Side-chain swaps in a minibinder against a Hymenobacter SpoIIAA-like protein

The binder covers a surface of the Hymenobacter SpoIIAA-like protein that is built mostly from loops, with aromatic and aliphatic side chains lying between charged ones. The binder itself is a helical minibinder of 81 residues. All structures and binding outcomes described here come from computation, and none has been measured.

Target sequence: MPTQLTNGFGKVYLTIDYDAANQWVYNDWIGYQTYTGIIAGADACLLPLREHACSCLLNDNRRVIGPWDHAVEWIVTNWANRAAEQGLTHFAHVASPDSLAAHSAEAMHLGIGGRLQMRMFGDMAQAQSWLRAARLGAVEKQVV

Starting binder: SLIEEMNKLVRRAQRQGRELRRLKRDEGVSKKTVKRRMLKYQMKEIKEFEKILEEEAESEEEAEELLEAFFRRLNRILRRV

Structure prediction before any mutation:
């Protein structure tokens, strides 16, 4: 069952769901994102990643409104390291082009560097295709 | 009022967007450069409005609703630049 996180006013601002067929965790972020909400959501999605030994994250910002630059430093200096140590290898980020939220995502992408493979997409289908290719590549390497 | 303050900032952002579009069209300033300048300008207005909300909003809920409304209007301007 998907996890729903709500803000102090009862609005769902994030849903987290493990897609077993595709073997990725899906985050659907909704609306304005506070610093504390981002911390809580980023930490919450580490649980299904660990529980399923999942290496792929599909992070959907298409419904995010406004910038979240204030959380970028924490994501880069804290969360990204812990996610990579748990085995996250591929981070697909989907955002509307030319939006305030996409601008924040560009800063995050730059700061993460090579600790995990992050790619930004304006198109959900392209993001999903990239993650499927990554999963197939990982399976092929394990089969020698 | 808070709505009046928001509308004043939106009109300022609209004027800035028109000037940047003119620079792109008339002076050859690149699309990448005008987007960057518009983003920088909008971040200043966001900080300005956040301060107004911190001092004047009746609740955190009101502040968040007005910020969302402001961000939607700023996104429209940014897309057009």
């Amino acid at each position: 069952m998907p996890t729903q996180l709500t803000n102090g006013f009862g609005k769902v601002y994030l849903t987290i769901d493990y897609d077993a067929a595709n073997q990725w965790v899906y985050n659907d972020w909704i609306g304005y994102q506070t610093y504390t909400g981002i911390i809580a959501g980023a930490d919450a999605c580490l649980l299904p990643l660990r529980e399923h030994a999942c290496s792929c994250l599909l992070n959907d910002n298409r419904r995010v409104i406004g910038p979240w630059d204030h959380a970028v430093e924490w994501i880069v200096t804290n969360w990204a390291n812990r996610a990579a140590e748990q085995g996250l290898t591929h981070f697909a980020h989907v955002a509307s082009p030319d939006s305030l939220a996409a601008h924040s995502a560009e800063a995050m992408h730059l700061g993460i560097g090579g600790r995990l493979q992050m790619r930004m997409f304006g198109d959900m289908a392209q993001a999903q295709s990239w993650l499927r290719a990554a999963r197939l590549g990982a399976v092929e390497k394990q089969v020698v | 009022s808070l709505i009046e303050e928001m509308n004043k900032l939106v009109r300022r952002a609209q004027r800035q967007g028109r000037e940047l579009r003119r620079l792109k069209r008339d002076e050859g300033v690149s699309k990448k450069t005008v987007k960057r300048r518009m983003l920088k300008y909008q971040m200043k207005e966001i900080k300005e409005f956040e301060k107004i909300l911190e001092e004047e909003a009746e609740s955190e809920e009101e502040a968040e609703e007005l910020l969302e409304a402001f961000f939607r209007r700023l996104n429209r301007i940014l897309r057009r630049v």

At the start, binder helix 3 runs from target Phe9 and Lys11, across Tyr32 and the Ile65–Gly66–Pro67 loop, to Asp98, Ser99 and Leu100. Helix 2 meets target Pro67, Asp98, Leu100 and His103. Each step makes one or more swaps in the parent sequence, meaning the best binder design up to that point.

Step 1. Consider Met43→Gln with Arg72→Trp, a pair predicted to worsen binding greatly. In the parent, binder Met43 rests on target Pro67 and binder Arg72 on target Ile65, whereas the variant cannot be placed reliably on the target. A polar amide beside the proline or a bulky ring beside the isoleucine could be responsible, but the two effects are not separated. Neither swap is kept.

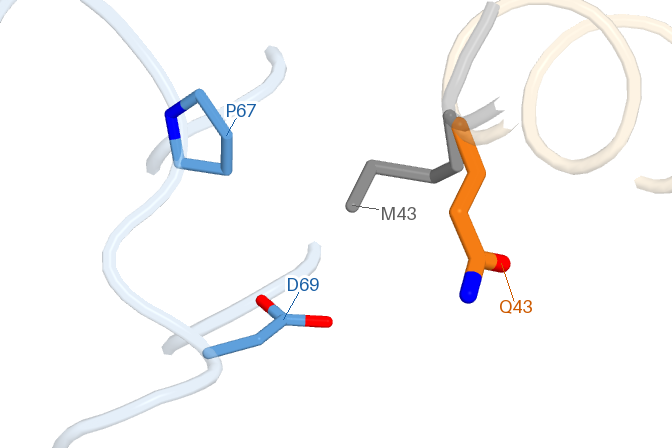
Met43→Gln near target Pro67 and Asp69, with the variant laid onto the earlier pose, the old side chain gray, the new one orange and target residues blue. Only one of the repeated predictions is pictured each time, with dashes for its possible hydrogen bonds; the text follows the consensus of the predictions, so the two can differ.

Step 2. Relative to the parent sequence, Thr33→Glu with Met43→Phe gives a better predicted binder. Binder position 33 makes no lasting target contact before or after. Phe43 keeps the methionine's contact with target Pro67 and also reaches His103. An aromatic face is well suited to proline and histidine rings, which may explain the gain, although neither swap is tested alone. Both are carried forward.

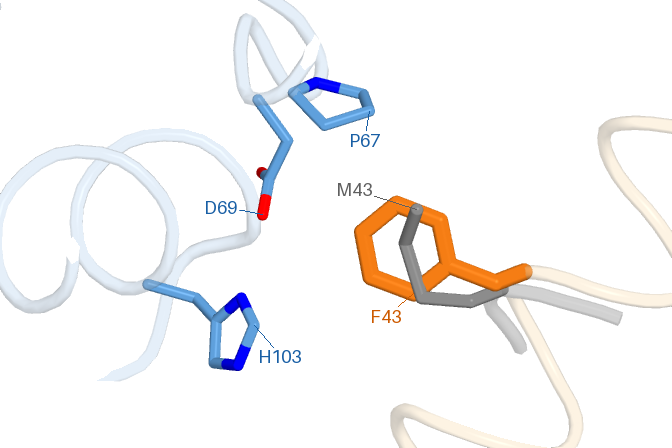
Met43→Phe with target Pro67, Asp69 and His103.

Step 3. The binder bearing Leu78→Gln and Arg79→Tyr is expected to hold the target far more weakly than the parent sequence does. Binder Leu78 lies against target Asp98, Ser99 and Leu100, while glutamine offers only a hydrogen bond to the Asp98 backbone. Tyr79 loses the arginine's glancing contact with target Pro97 and Asp98. Elsewhere, binder Lys35 loses its salt bridge to Asp98, and binder Glu68 leaves target Ile65. The new hydrogen bond apparently cannot repay these losses, and the pair is dropped.

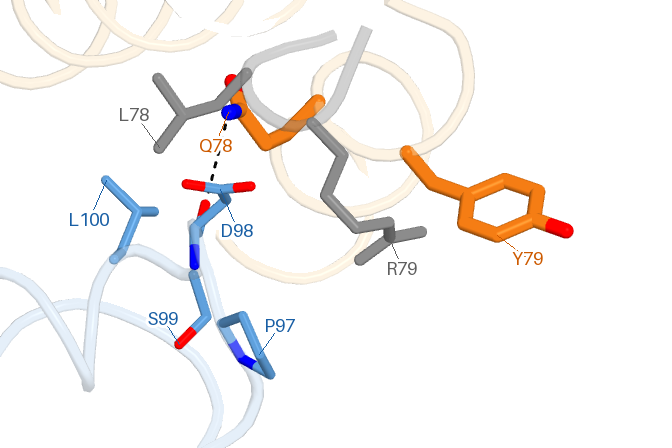
Leu78→Gln and Arg79→Tyr with target Pro97, Asp98, Ser99 and Leu100.

Step 4. Consider Glu68→Asp, which sharply worsens computed binding. Binder Glu68 forms a salt bridge with target Lys11 and lies along Tyr32 and Ile65. With aspartate, no dependable bound arrangement emerges. Because the charge is unchanged and the side chain is one methylene shorter, the position probably depends on reach. Glu68 stays.

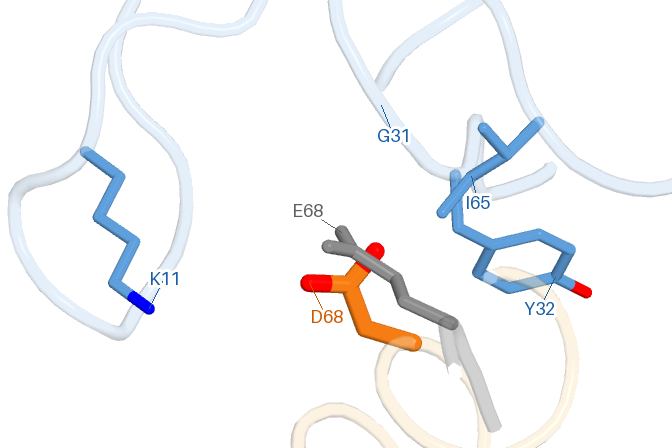
Glu68→Asp with target Lys11, Gly31, Tyr32 and Ile65.

Step 5. Relative to the parent sequence, Glu60→Leu makes the design a poorer binder in the model. The glutamate only grazes target Phe9, and leucine settles against the ring. That looks favorable, so the contacts do not explain the result. One possibility is that this peripheral position is better served by a charged, well-hydrated side chain. The swap is discarded.

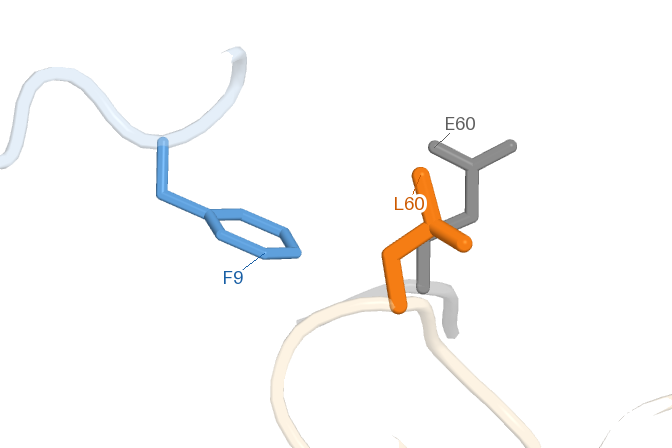
Glu60→Leu with target Phe9.

Step 6. The binder bearing Ile46→Asp is predicted to stick to the target far less well than the parent sequence. Binder Ile46 sits against target Pro67, which aspartate hardly reaches. A new contact between binder Leu67 and target Tyr32 does not compensate. The likely cost is the exchange of nonpolar packing for a carboxylate in a place where it is poorly solvated. Ile46 is retained.

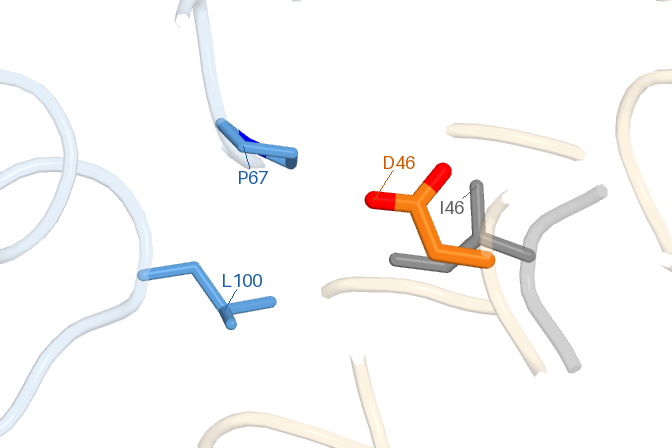
Ile46→Asp with target Pro67 and Leu100.

Step 7. Consider Glu64→Ile, which greatly improves predicted binding. In the parent, binder Glu64 contacts only target Phe9, whereas isoleucine engages both Phe9 and Tyr32. Binder Leu67 also gains contact with Tyr32, and binder Phe43 with target Asp69. A branched hydrocarbon plausibly suits these aromatic rings much better than a charged group does. The variant becomes the parent sequence.

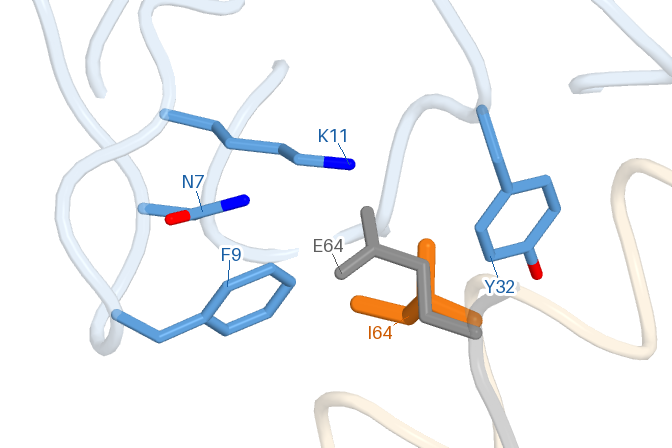
Glu64→Ile with target Asn7, Phe9, Lys11 and Tyr32.

Step 8. Relative to the parent sequence, Glu60→Tyr with Glu61→Met yields a much poorer modelled binder. Tyr60 makes fuller contact with target Phe9 than the glutamate does, and Met61 preserves the contact of Glu61 with that ring. At the far end, binder Lys35 gains packing against target Asp98, but binder Asn75 and Arg79 lose theirs against target Ser99 and Asp98, respectively. Replacing both glutamates may shift the way helix 3 is seated. Neither swap is adopted.

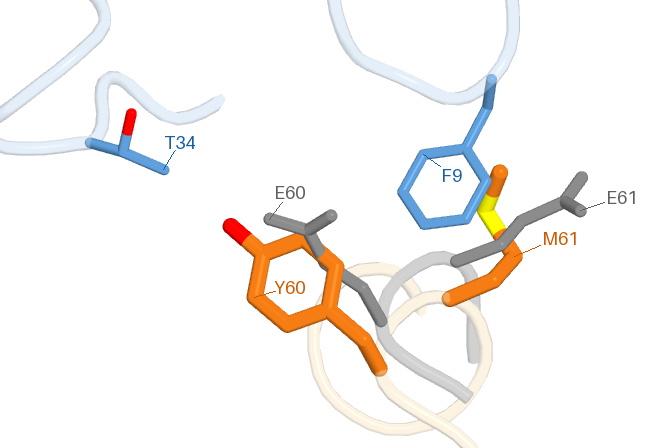
Glu60→Tyr and Glu61→Met with target Phe9 and Thr34.

Step 9. The binder bearing Phe71→His is computed to bind far more weakly than the parent sequence. Binder Phe71 occupies the middle of the site, among target Tyr32, Ile65, Gly66, Pro67 and Leu100, and the histidine variant has no well-defined position on the target. The smaller, more polar ring is probably a poor match for this largely nonpolar patch. Phe71 stays.

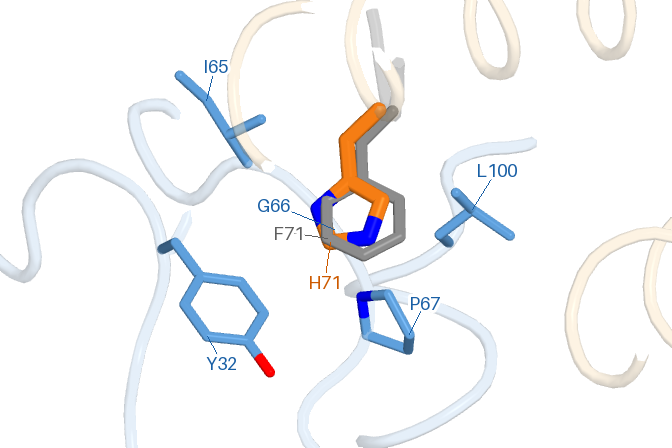
Phe71→His with target Tyr32, Ile65, Gly66, Pro67 and Leu100.

Step 10. Consider Leu39→Asn with Phe71→Trp, which together are expected to weaken binding severely. In the parent, binder Leu39 leans on target His103 while Phe71 fills the central patch. The variant's placement is too uncertain to assign contacts. Tryptophan may be too large for the patch, or asparagine too polar to stand in for leucine, and this step cannot distinguish the two. The parent is unchanged.

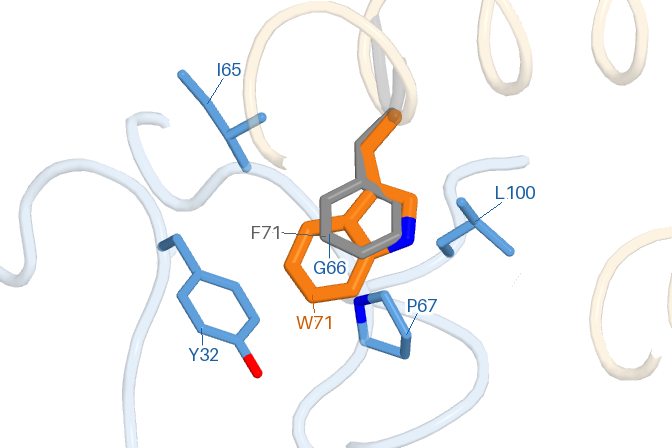
Phe71→Trp, with the variant laid onto the earlier pose, near target Tyr32, Ile65, Gly66, Pro67 and Leu100.

Step 11. Relative to the parent sequence, Lys35→Arg with Arg79→Met gives a roughly equivalent predicted binder. Arg35 keeps the salt bridge to target Asp98 and adds packing and a hydrogen bond to its backbone. Met79 only skims target Pro97, Asp98 and Ser99, where Arg79 rests against Asp98. Binder Ile46 also loses target Pro67, and binder Phe71 and Asn75 lose packing against target Leu100. Gains and losses seem to cancel, and the pair is not carried forward.

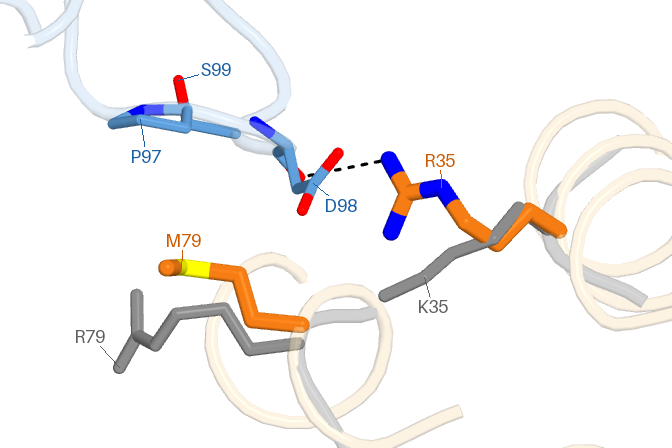
Lys35→Arg and Arg79→Met with target Pro97, Asp98 and Ser99.

Step 12. The binder bearing Glu54→Ala is modelled to stick about as well as the parent sequence. Neither side chain at this helix 2 position makes a persistent contact with the target, which is consistent with the neutral result. The parent keeps Glu54.

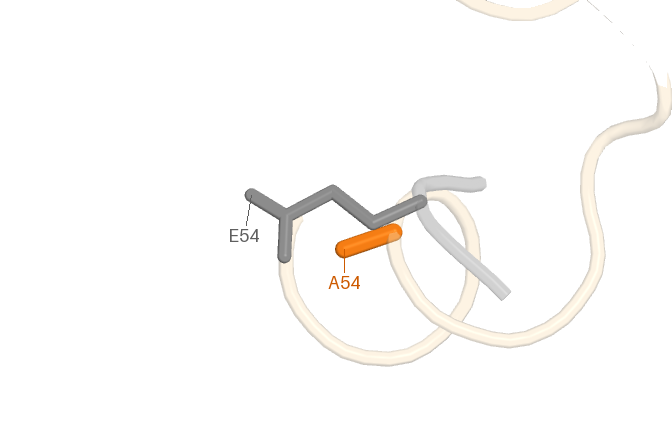
Glu54→Ala, with no target residue near enough to be drawn.

Step 13. Consider Glu61→Trp, which worsens predicted binding. Binder Glu61 touches target Phe9, and tryptophan touches both Phe9 and Lys11, so lost contact is not the explanation. Removing a negative charge in the neighborhood of the lysine, or leaving a large ring partly exposed, may cost more than the added packing returns. The swap is dropped.

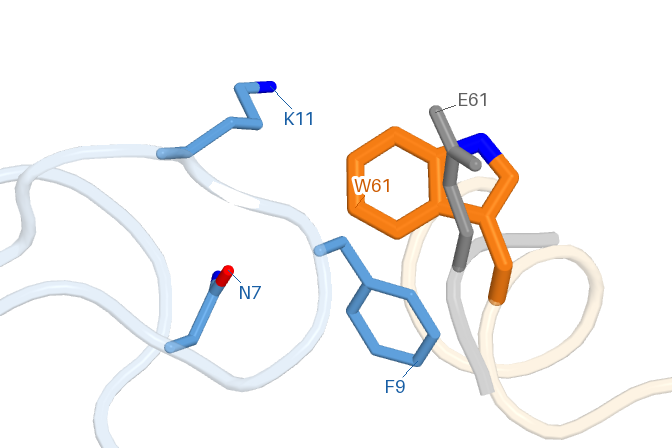
Glu61→Trp with target Asn7, Phe9 and Lys11.

Step 14. Relative to the parent sequence, Asn75→Asp makes the design a better computed binder. Aspartate retains the contact with target Ser99 and the hydrogen bond to the Leu100 backbone. It gives up the asparagine's packing against Leu100, which binder Leu74 now contacts. A carboxylate is a strong acceptor for a backbone NH, so the gain may reflect a better hydrogen bond from a side chain of similar size. Asp75 is carried forward.

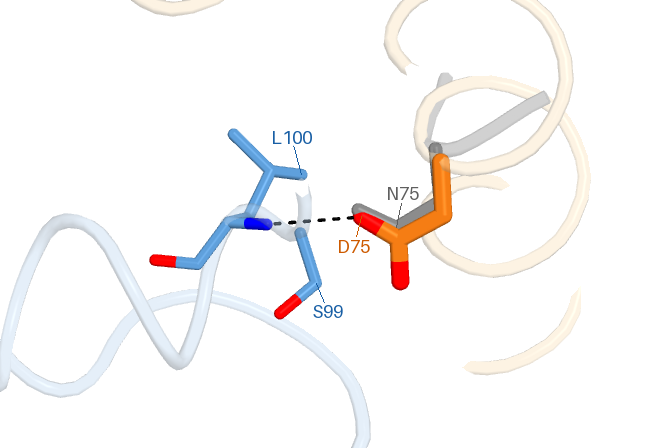
Asn75→Asp with target Ser99 and Leu100.

Step 15. The binder bearing Gln42→Phe is expected to hold the target about as well as the parent sequence does. Both side chains merely brush target Leu100, so the ring adds little to the interface. Binder Ile46 loses its contacts with target Pro67 and Leu100, with no evident net penalty. Gln42 is retained.

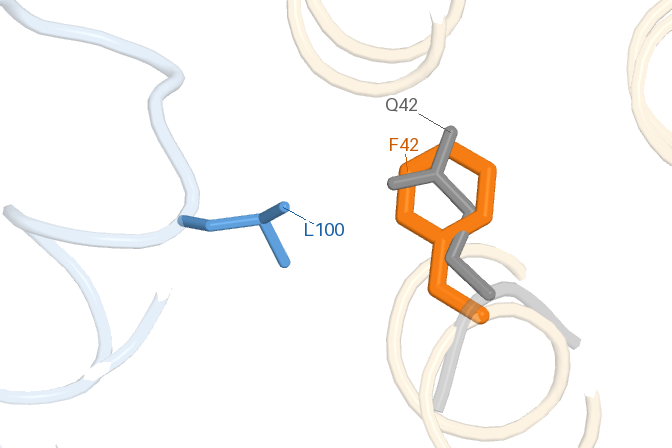
Gln42→Phe with target Leu100.

Step 16. Consider Phe43→Leu with Phe71→Glu, a pair that greatly worsens modelled binding. Leu43 keeps target Pro67 and His103 but loses Asp69. Glu71 keeps target Tyr32 and Gly66 but loses Ile65, Pro67 and Leu100. Binder Ile64 leaves Tyr32, binder Glu68 loses a hydrogen bond to the Tyr32 backbone, and binder Lys35 trades its salt bridge with target Asp98 for simple contact, while binder Asp75 gains packing against Leu100. A charge in the nonpolar center is a plausible cause, though its share is not isolated. Both swaps are discarded.

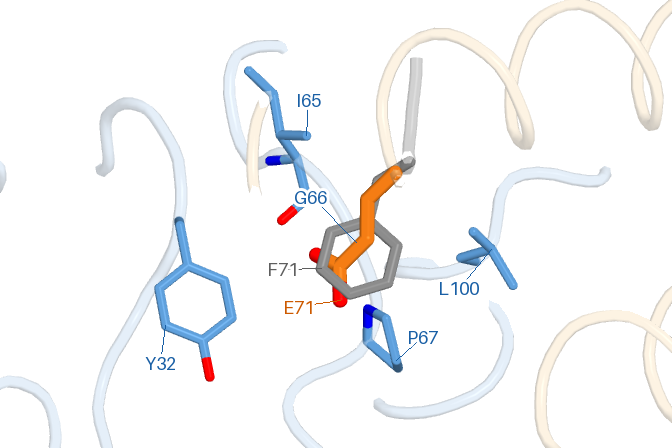
Phe71→Glu with target Tyr32, Ile65, Gly66, Pro67 and Leu100.

Step 17. Relative to the parent sequence, Phe71→Met gives a poorer predicted binder. Methionine still meets target Tyr32, Ile65, Gly66 and Pro67 but misses Leu100. Binder Ile46 and Leu74 also lose Leu100, and binder Ile64 loses Tyr32. New packing of binder Asp75 and Leu78 against Leu100, and a salt bridge from binder Glu68 to target Lys11, do not make up the difference. A flexible nonpolar chain seems to replace the flat ring only in part, and Phe71 remains.

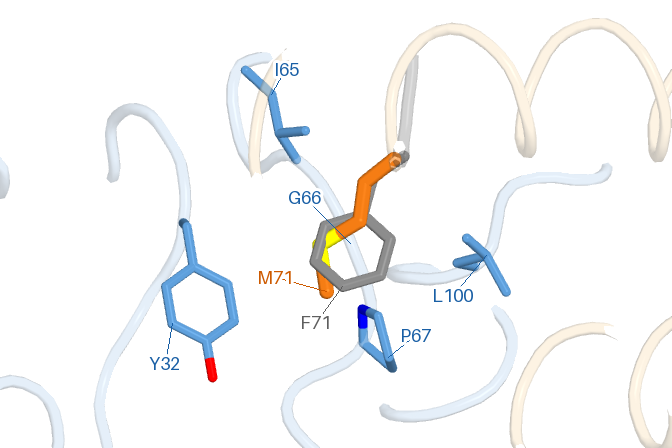
Phe71→Met with target Tyr32, Ile65, Gly66, Pro67 and Leu100.

The best design overall is that of step 14, which carries Thr33→Glu, Met43→Phe, Glu64→Ile and Asn75→Asp. It is predicted to bind far better than the starting design, and its interface is modelled with confidence.

Final binder: SLIEEMNKLVRRAQRQGRELRRLKRDEGVSKKEVKRRMLKYQFKEIKEFEKILEEEAESEEEAIELLEAFFRRLDRILRRV

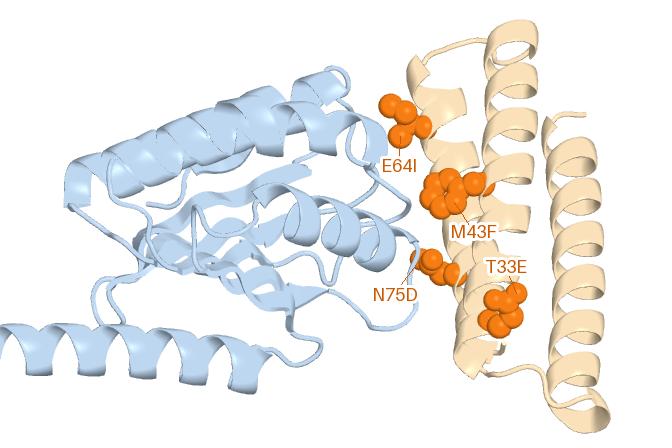
The whole final complex, with the target pale blue, the binder pale orange and the side chains that differ from the start as orange spheres.

The predictions favor a binder with a closely fitted nonpolar center. Binder position 71 does best with phenylalanine, spanning target Tyr32, the Ile65–Pro67 loop and Leu100. Beside it, the preferred binder residues are Ile64 against target Phe9 and Tyr32, and Ile46 against target Pro67 and Leu100. Binder Phe43, at target Pro67 and His103, and binder Leu78, at target Asp98 and Ser99, also belong to the favored set, although their evidence comes only from paired swaps.

Around that center, the predictions favor polar side chains of suitable length: glutamate at binder position 68 to reach target Tyr32, and aspartate at 75 to hydrogen-bond with the backbone of target Leu100. Either lysine or arginine at binder position 35 can pair with target Asp98. They disfavor a charge at binder position 46, a polar or flexible replacement at 71 and a shorter acid at 68. They also disfavor exchanging the glutamates at 60 and 61 for large hydrophobic residues, even where these make more contact with the target.